# Designing a nanobody against TnpB

The target is the IS66 family insertion sequence element accessory protein TnpB from Sorangiineae bacterium MSr11954.

Target sequence: MFSANVRIFVSVERVDLRISFDRLAGIVRERFGDDPRGGSLFVFLNKATDRCKVLFYDRTGYALLYKRLDQGVFVAPPRTEGASRMEMSPEAFSRFLEGLAVEGKKKNSSVH

Starting nanobody, numbered sequentially along the chain: QVQLVESGGGLVRTGGSLRLSCAASGSTYRDFVWKWYRQAPGLQREWIATIVSRRPPYYASSVEGRFTGSRENEETVYLYLNNLEPEDTAVYYCEVVDRETDESYWGQGTQVTVSS

In silico complex, binder last:
Amino acid sequence: MFSANVRIFVSVERVDLRISFDRLAGIVRERFGDDPRGGSLFVFLNKATDRCKVLFYDRTGYALLYKRLDQGVFVAPPRTEGASRMEMSPEAFSRFLEGLAVEGKKKNSSVH
Amino acid sequence: QVQLVESGGGLVRTGGSLRLSCAASGSTYRDFVWKWYRQAPGLQREWIATIVSRRPPYYASSVEGRFTGSRENEETVYLYLNNLEPEDTAVYYCEVVDRETDESYWGQGTQVTVSS
């Protein structure tokens, strides 16, 4: 999987997942104010939230992990007012990728 | 062309219950993701529940344990609102998203008012 020290951010706004690497990197720069080449993972969801793209830069180029859930949806962490993206721990990201609730400021009982 | 109608809102006392419904028309055979939101005056719209086939519904922590979503059939979902508090006063909206096209459709909203 990814390093335990990696930072992972999920976009608050949903995106049209037909957009390219360059457009997603543009969102990271322009809307998040982050460096898309800096080694972090950037997660984007479609409107149905049953598909996600994870953008990252691996020293030689941009890469995408594109996942569709057969059942269920991805659940982003609770939104902070005014935020353009939310941070997840690597453990929370693992749960997120399986369509499980992501722990925010308090436990989400949907995991139980 | 999908059209959504929410209904079931109204005025209720603290501790009371309501059943909201969201009915889709114009769809014939679609796999939808159903989402419930609410918006109180002066606040941003808040996601509260997602209802999908073959999985238990998902809930925001602010409503978990009090609100229950269910799917009646392919065209209708319900949201049961229990143990209502004045802070639950808002316009409640249904969104449906077609999983194949990722097109979303919205209802007009239904007002829920919770009095002391």

All structures and binding outcomes here are computed predictions rather than measurements.

## Trial 1

Problem: Should p.Asp102Glu + p.Ser104Val go into affinity maturation?

Solution: No; predicted binding falls sharply. The binder's Asp102, in CDR3, hydrogen-bonds to target Asn46 and the backbone of Lys47 and Ala48, while its Ser104 only grazes Lys47. Glutamate keeps the charge but may overreach this loop. The variant has no reliable pose, and either change could be responsible.

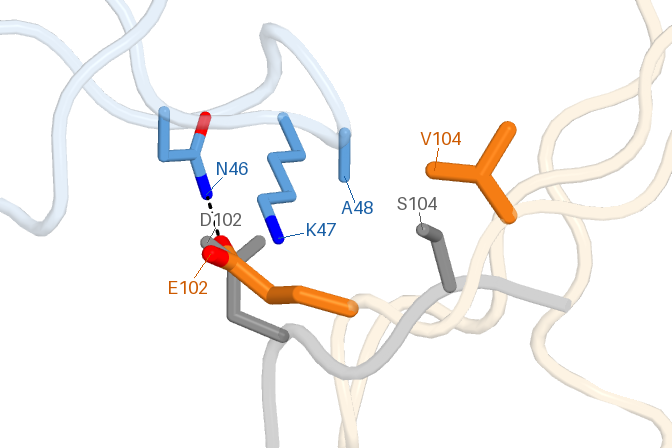
Close-up of p.Asp102Glu + p.Ser104Val, with old side chains gray, new ones orange, and target Asn46, Lys47 and Ala48 blue. These views use one predicted model apiece and draw its polar contacts as dashes; a bond that most other predictions lack is treated as absent in the text.

## Trial 2

Problem: True or false: p.Tyr59Leu + p.Arg99Asn strengthens predicted binding.

Solution: False; modelled binding gets much weaker. The binder's Arg99 forms a salt bridge with target Asp50 and hydrogen-bonds to Arg51 and Leu69. Asparagine is shorter and neutral, perhaps a poorer neighbour for that aspartate. Binder Tyr59 makes no steady contact but could support CDR2.

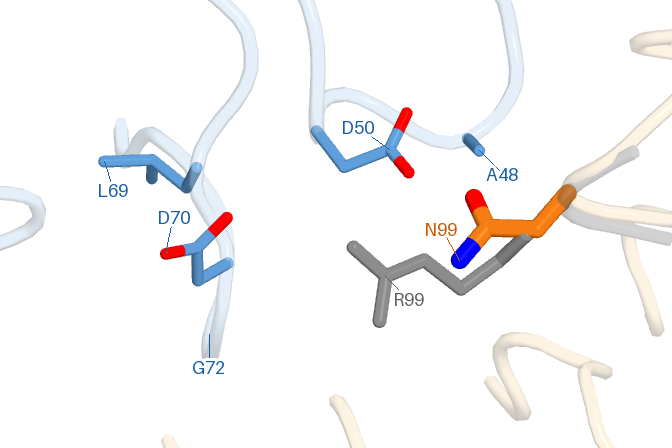
p.Arg99Asn overlaid on the earlier pose, near target Asp50 and Leu69.

## Trial 3

Problem: What is the expected binding outcome of p.Val52Ile + p.Arg55Asn?

Solution: Probably about unchanged, so the working design stays. In the binder's CDR2, Ile52 rests against target Gly72, which valine only brushed. Asn55 trades arginine's contact with target Gln71 for a hydrogen bond to the Gly72 backbone. The pose shifts, and gains and losses may cancel.

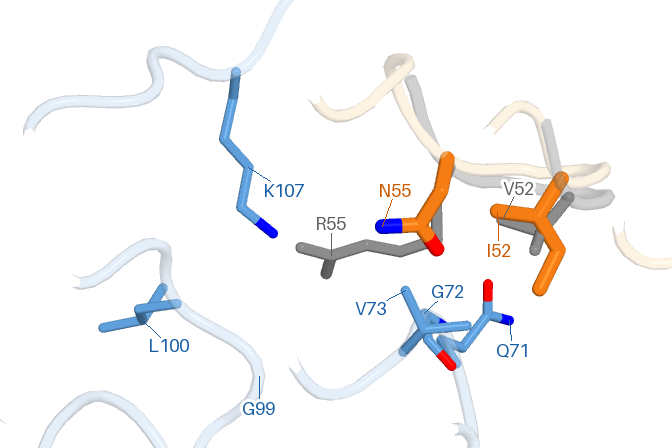
p.Val52Ile + p.Arg55Asn beside target Gln71, Gly72 and Val73.

## Trial 4

Problem: What consequence does p.Val97Thr + p.Ser104Glu have for binding?

Solution: Predicted binding weakens. Binder Thr97 lies against target Lys47 and Ala48 as valine did, but brings a hydroxyl to what may be a nonpolar contact. Binder Glu104 still only skims Lys47, despite their opposite charges. As the pose shifts, binder Arg55 leaves target Gln71 and binder Tyr58 bonds to the target's Gly99 backbone.

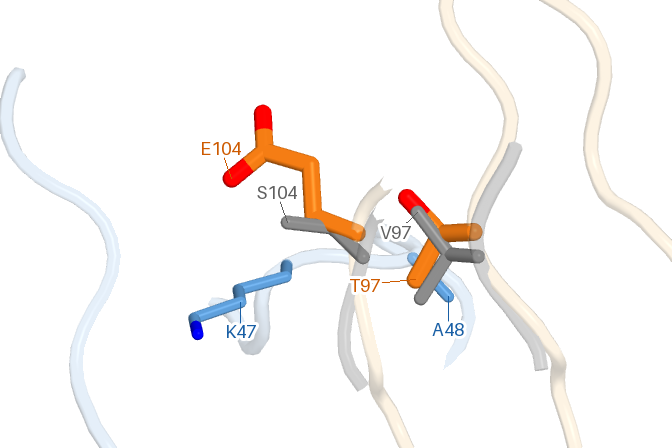
p.Val97Thr + p.Ser104Glu beside target Lys47 and Ala48.

## Trial 5

Problem: Should p.Arg54Gly + p.Tyr59Ser go into affinity maturation?

Solution: No; it seems to undermine predicted binding and leaves the pose uncertain. Glycine removes the binder side chain that leans on target Gln71, and serine removes a ring with no steady target contact. Either might loosen CDR2, but the contacts cannot establish that.

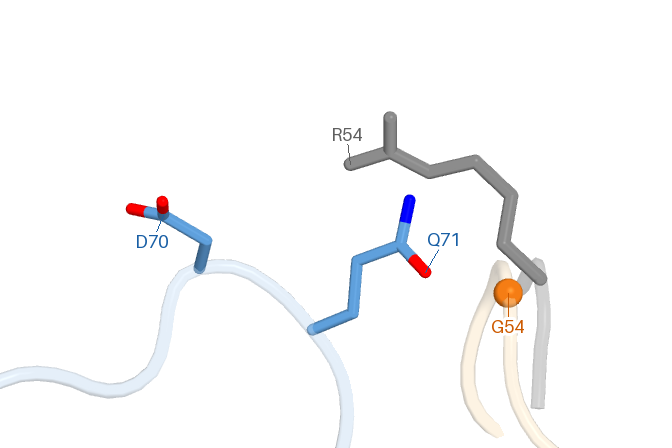
p.Arg54Gly beside target Asp70 and Gln71.

## Trial 6

Problem: True or false: p.Arg55Lys + p.Tyr59His + p.Asp102Ile strengthens predicted binding.

Solution: False; computed binding drops steeply, with no dependable pose. The binder's CDR2 changes are fairly conservative, but isoleucine cannot accept the hydrogen bonds that Asp102 takes from the target's Asn46–Ala48 loop. That is a plausible cause, though it is not isolated.

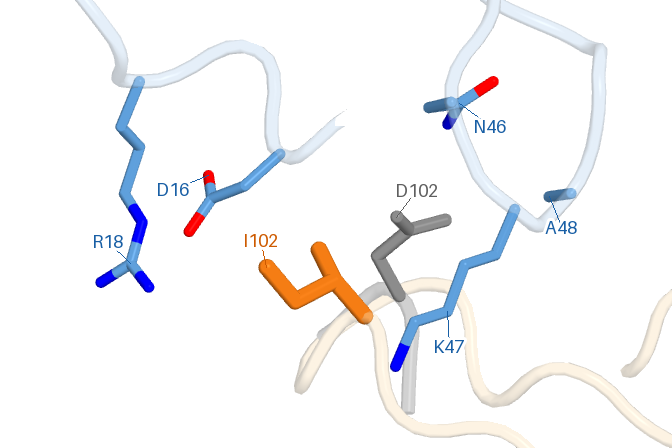
p.Asp102Ile overlaid on the earlier pose, near target Asn46, Lys47 and Ala48.

## Trial 7

Problem: What is the expected binding outcome of p.Arg99Lys + p.Ser104Gln?

Solution: Probably improved, and both changes enter the working design. Binder Gln104 settles against target Lys47, which serine hardly reached. Binder Lys99 stays positive but gives up the salt bridge to target Asp50, so that bridge appears dispensable. Elsewhere, binder Lys35, Gln44 and Tyr58 gain contacts with target Thr49, Glu81 and Gly99, respectively, while Lys35 loses its bond to target Lys47 and binder Arg55 leaves target Gln71. The benefit may come from this wider adjustment.

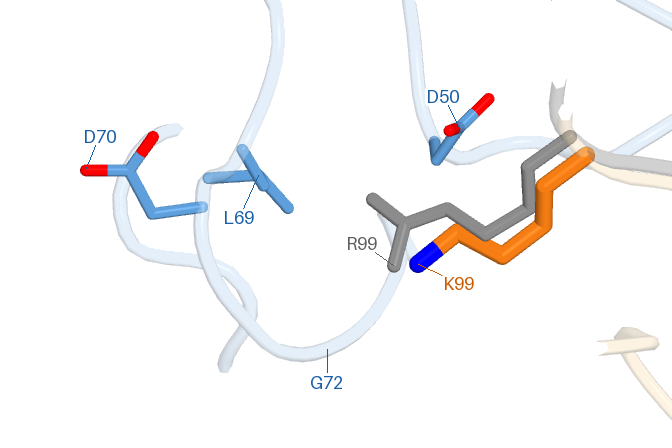
p.Arg99Lys near target Asp50, Leu69 and Asp70.

## Trial 8

Problem: What consequence does p.Tyr58Asn + p.Val97Asp + p.Asp102Ser have for binding?

Solution: Predicted binding becomes far weaker, and no clear pose emerges. The binder loses the Tyr58 ring that covers target Gly72, Val73 and Val75, gains a charge against target Ala48, and loses its carboxylate at the Asn46–Ala48 loop. Any of these could be costly.

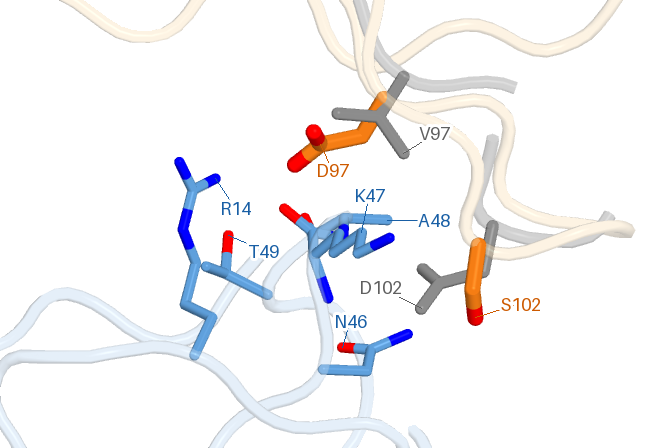
p.Val97Asp + p.Asp102Ser overlaid on the earlier pose, near target Asn46, Lys47 and Ala48.

## Trial 9

Problem: Should p.Arg55Gly + p.Tyr58Asp go into affinity maturation?

Solution: No; it seems to damage predicted binding badly. Binder Arg55 now makes only glancing contact, whereas Tyr58 lies on target Val73 and Val75 and hydrogen-bonds to the Val73 and Gly99 backbone. A short, charged aspartate probably suits those greasy valines poorly, though no trustworthy pose confirms it.

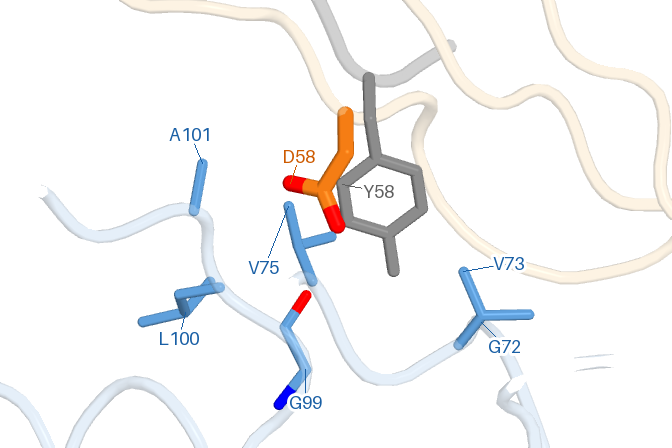
p.Tyr58Asp near target Val73, Val75 and Gly99.

## Trial 10

Problem: True or false: p.Arg54Ser + p.Arg55Pro + p.Asp98Pro strengthens predicted binding.

Solution: True; modelled binding improves, and all three are carried forward. Both binder arginines were only skirting the target. Ser54 now forms a backbone-to-backbone hydrogen bond with target Gly72, and Pro55 nestles against Gln71 and Gly72, suggesting that compact residues let CDR2 approach. Binder Pro98 makes no steady contact but may stiffen CDR3. Binder Tyr37 also gains a hydrogen bond to target Arg14, while Val33 and Tyr58 reach target Ala48 and Ala101, respectively.

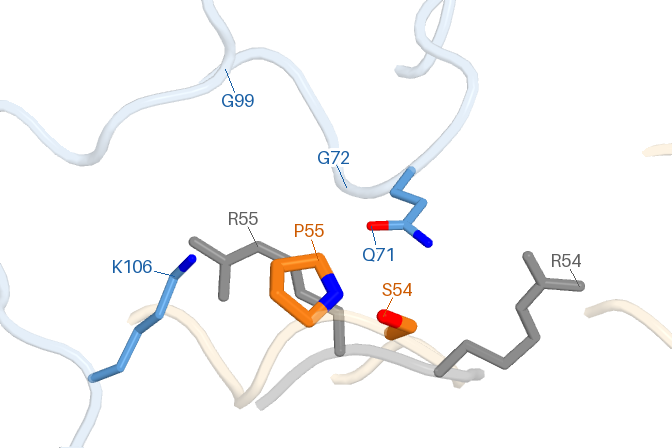
p.Arg54Ser + p.Arg55Pro beside target Gln71 and Gly72.

## Trial 11

Problem: What is the expected binding outcome of p.Val33Glu + p.Pro57Tyr + p.Tyr59Phe?

Solution: Probably greatly diminished, with the pose unresolved. The binder's Val33, in CDR1, sits against target Ala48 and Val73, where a glutamate would risk burying an unpaired charge. Binder positions 57 and 59 make no steady contact, but changing them could reshape CDR2.

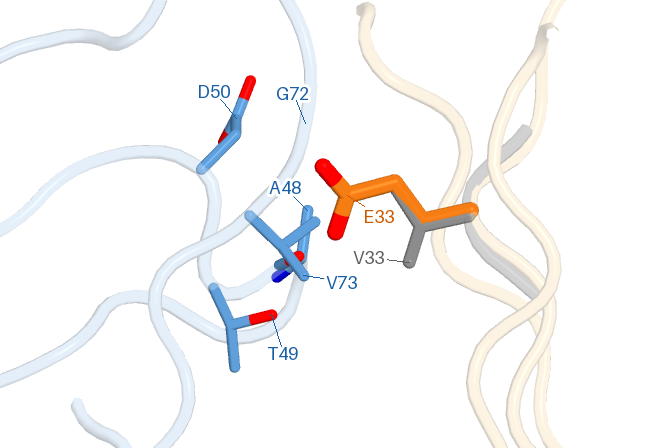
p.Val33Glu overlaid on the earlier pose, near target Ala48 and Val73.

## Trial 12

Problem: What consequence does p.Phe32Leu + p.Gln104Ile have for binding?

Solution: Predicted binding becomes stronger, and both join the working design. Binder Ile104 keeps glutamine's contact with target Lys47 and may suit the lysine's hydrocarbon stem. Binder position 32 has no steady contact before or after. Contacts with target Ala48, Gln71 and Ala101 are lost from binder Val33, Pro55 and Tyr58, respectively, so the contacts do not readily explain the gain.

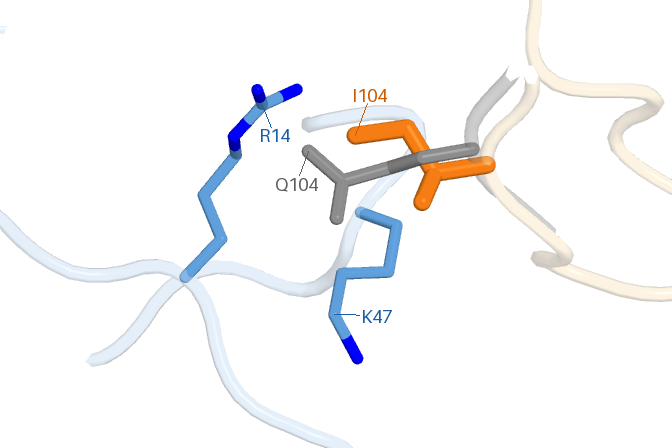
p.Gln104Ile near target Arg14 and Lys47.

## Trial 13

Problem: Should p.Pro55Tyr + p.Val97Thr + p.Asp102Tyr go into affinity maturation?

Solution: No; predicted binding suffers heavily, and the pose is unreliable. Bulky rings replace the binder's proline at target Gly72 and its aspartate at the Asn46–Ala48 loop, possibly crowding both sites. Binder Thr97 also accompanied the loss in trial 4.

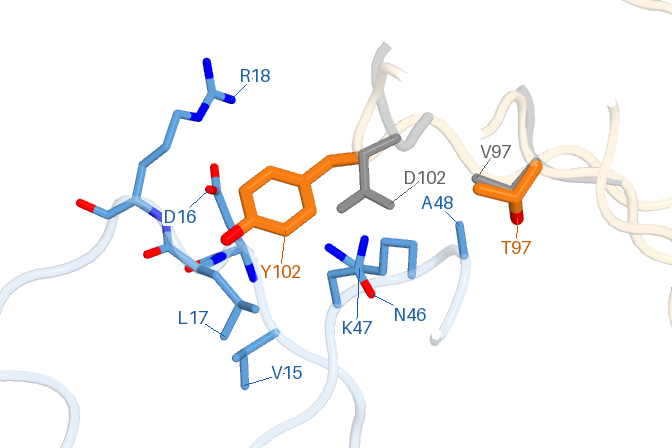
p.Val97Thr + p.Asp102Tyr overlaid on the earlier pose, near target Asn46, Lys47 and Ala48.

## Trial 14

Problem: True or false: p.Lys99Tyr + p.Asp102Phe strengthens predicted binding.

Solution: False; computed binding is far poorer. Binder Lys99 now rests on target Asp50, and tyrosine removes its complementary charge. Phenylalanine relieves binder Asp102's closeness to that same acid but cannot supply its hydrogen bonds, which may matter more.

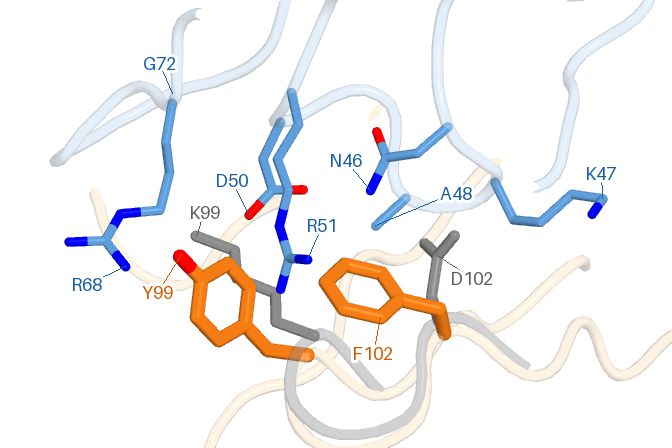
p.Lys99Tyr + p.Asp102Phe overlaid on the earlier pose, near target Asn46, Lys47 and Asp50.

## Trial 15

Problem: What is the expected binding outcome of p.Val33Glu + p.Glu95Arg + p.Ile104Val?

Solution: Probably much diminished, with no credible pose. Binder Glu95 forms a salt bridge with target Arg14, so arginine would turn attraction into repulsion. The binder also puts a charge beside target Val73 and shortens the side chain on target Lys47, so the blame cannot be apportioned.

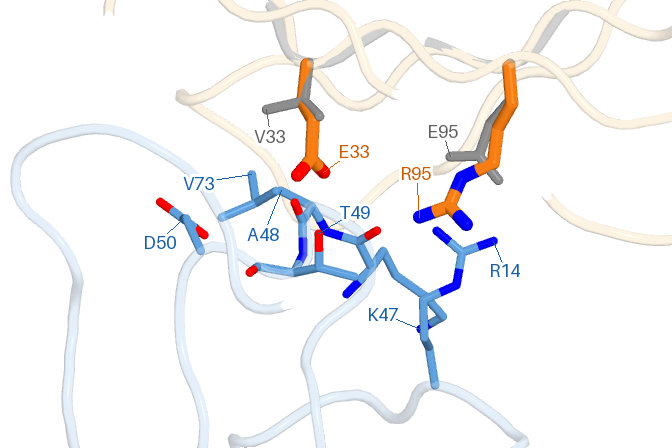
p.Val33Glu + p.Glu95Arg overlaid on the earlier pose, near target Arg14 and Val73.

## Trial 16

Problem: What consequence does p.Tyr59Pro + p.Lys99Arg + p.Asp102Asn have for binding?

Solution: Modelled binding becomes far weaker, without a settled pose. Arginine already served at binder position 99, making the other changes likelier suspects. Asparagine keeps aspartate's size but lacks its charge, perhaps weakening bonds to the target's Lys47 and Ala48 backbone. Proline could distort the binder's CDR2.

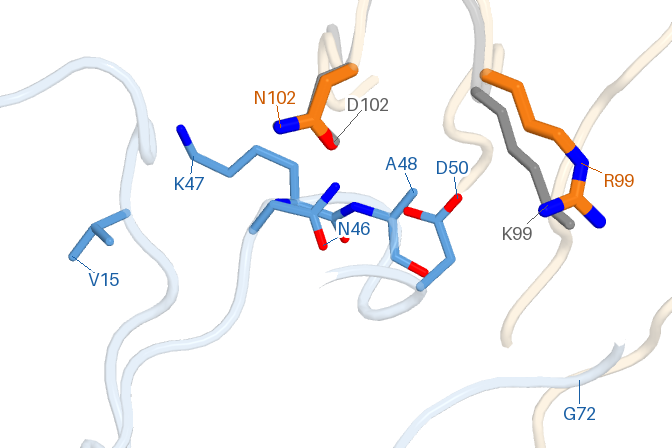
p.Lys99Arg + p.Asp102Asn overlaid on the earlier pose, near target Asn46, Lys47 and Asp50.

## Trial 17

Problem: Should p.Lys35Thr + p.Tyr58Arg go into affinity maturation?

Solution: No; it seems to cut predicted binding severely. Binder Thr35 avoids lysine's like-charge approach to target Arg14 but loses the hydrogen bond and packing with Thr49. Binder Arg58 still reaches target Val75 and Gly99, yet loses Gly72 and Val73. Both losses plausibly contribute.

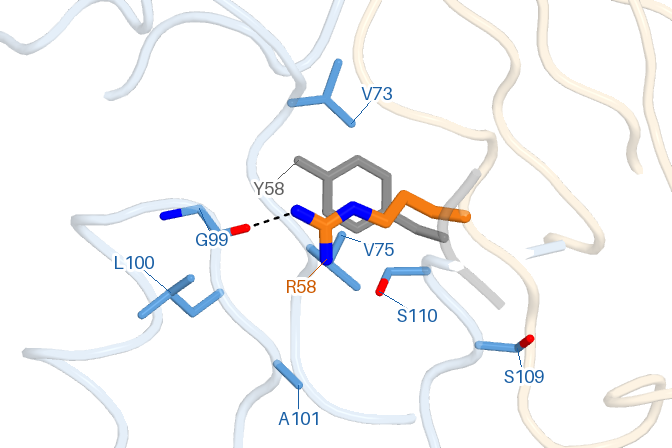
p.Tyr58Arg near target Val73, Val75 and Gly99.

## Trial 18

Problem: True or false: p.Val97Ile + p.Asp102Leu strengthens predicted binding.

Solution: False; predicted binding declines steeply, and the pose is undetermined. Isoleucine adds binder bulk against target Lys47 and Ala48. Leucine resembles aspartate in shape but would leave the same loop's backbone without its hydrogen-bond partner.

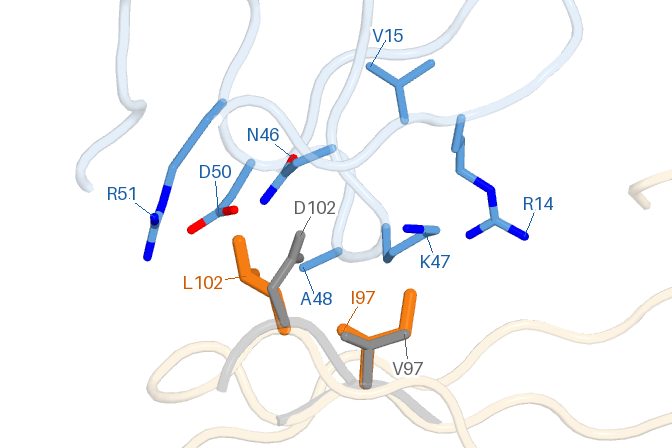
p.Val97Ile + p.Asp102Leu overlaid on the earlier pose, near target Asn46, Lys47 and Ala48.

## Trial 19

Problem: What is the expected binding outcome of p.Tyr58Val + p.Lys99Ser?

Solution: Probably far weaker, with no convincing pose. Valine at binder position 58 is hydrophobic but lacks tyrosine's reach and hydroxyl, while Ser99 removes the positive charge beside target Asp50. Either loss could explain the result.

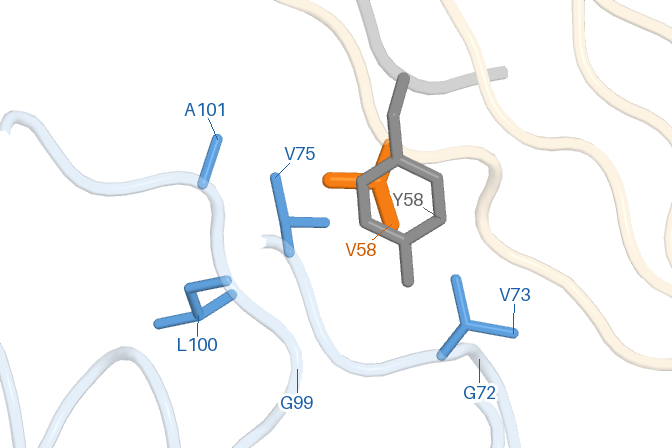
p.Tyr58Val near target Val73, Val75 and Gly99.

## What the target wants

The best design comes from trial 12 and differs from the start by p.Phe32Leu + p.Arg54Ser + p.Arg55Pro + p.Asp98Pro + p.Arg99Lys + p.Ser104Ile. Its predicted binding is far better, with moderate confidence in the interface.

Final sequence: QVQLVESGGGLVRTGGSLRLSCAASGSTYRDLVWKWYRQAPGLQREWIATIVSSPPPYYASSVEGRFTGSRENEETVYLYLNNLEPEDTAVYYCEVVPKETDEIYWGQGTQVTVSS

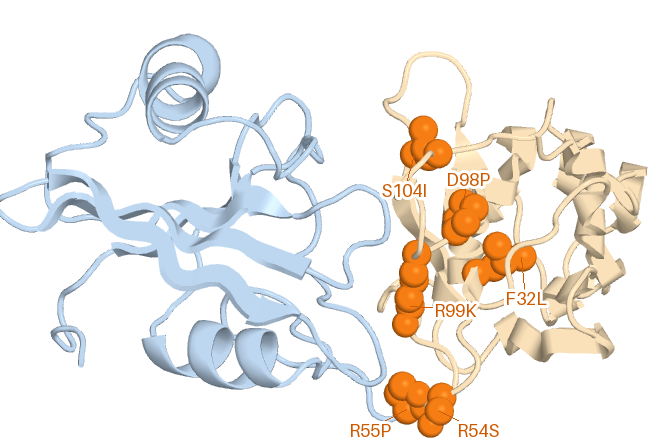
The final complex, with the target pale blue, the binder pale orange, and side chains differing from the start as orange spheres.

Every trial combines changes, so individual preferences are inferences. At the target's Asn46–Asp50 loop, the predictions favor a short hydrogen-bonding acid, Asp102, on the binder, supported by nonpolar Val97 and Ile104 against target Lys47. They also favor binder Lys35 at target Thr49 and a positive residue at binder position 99 beside target Asp50.

At the target's Gly72–Val75 stretch, they favor the ring and hydroxyl of binder Tyr58, nonpolar Val33, and compact Ser54 and Pro55. Binder Glu95 and Tyr37 supply an acid and a hydroxyl for target Arg14, while framework Gln44 and Trp47 meet target Arg79 and Val75, respectively.

The predictions argue against putting acids on the target's nonpolar patches, facing its Arg14 with another arginine, or replacing binder Asp102 or Tyr58, since every variant that replaces either has far weaker modelled binding.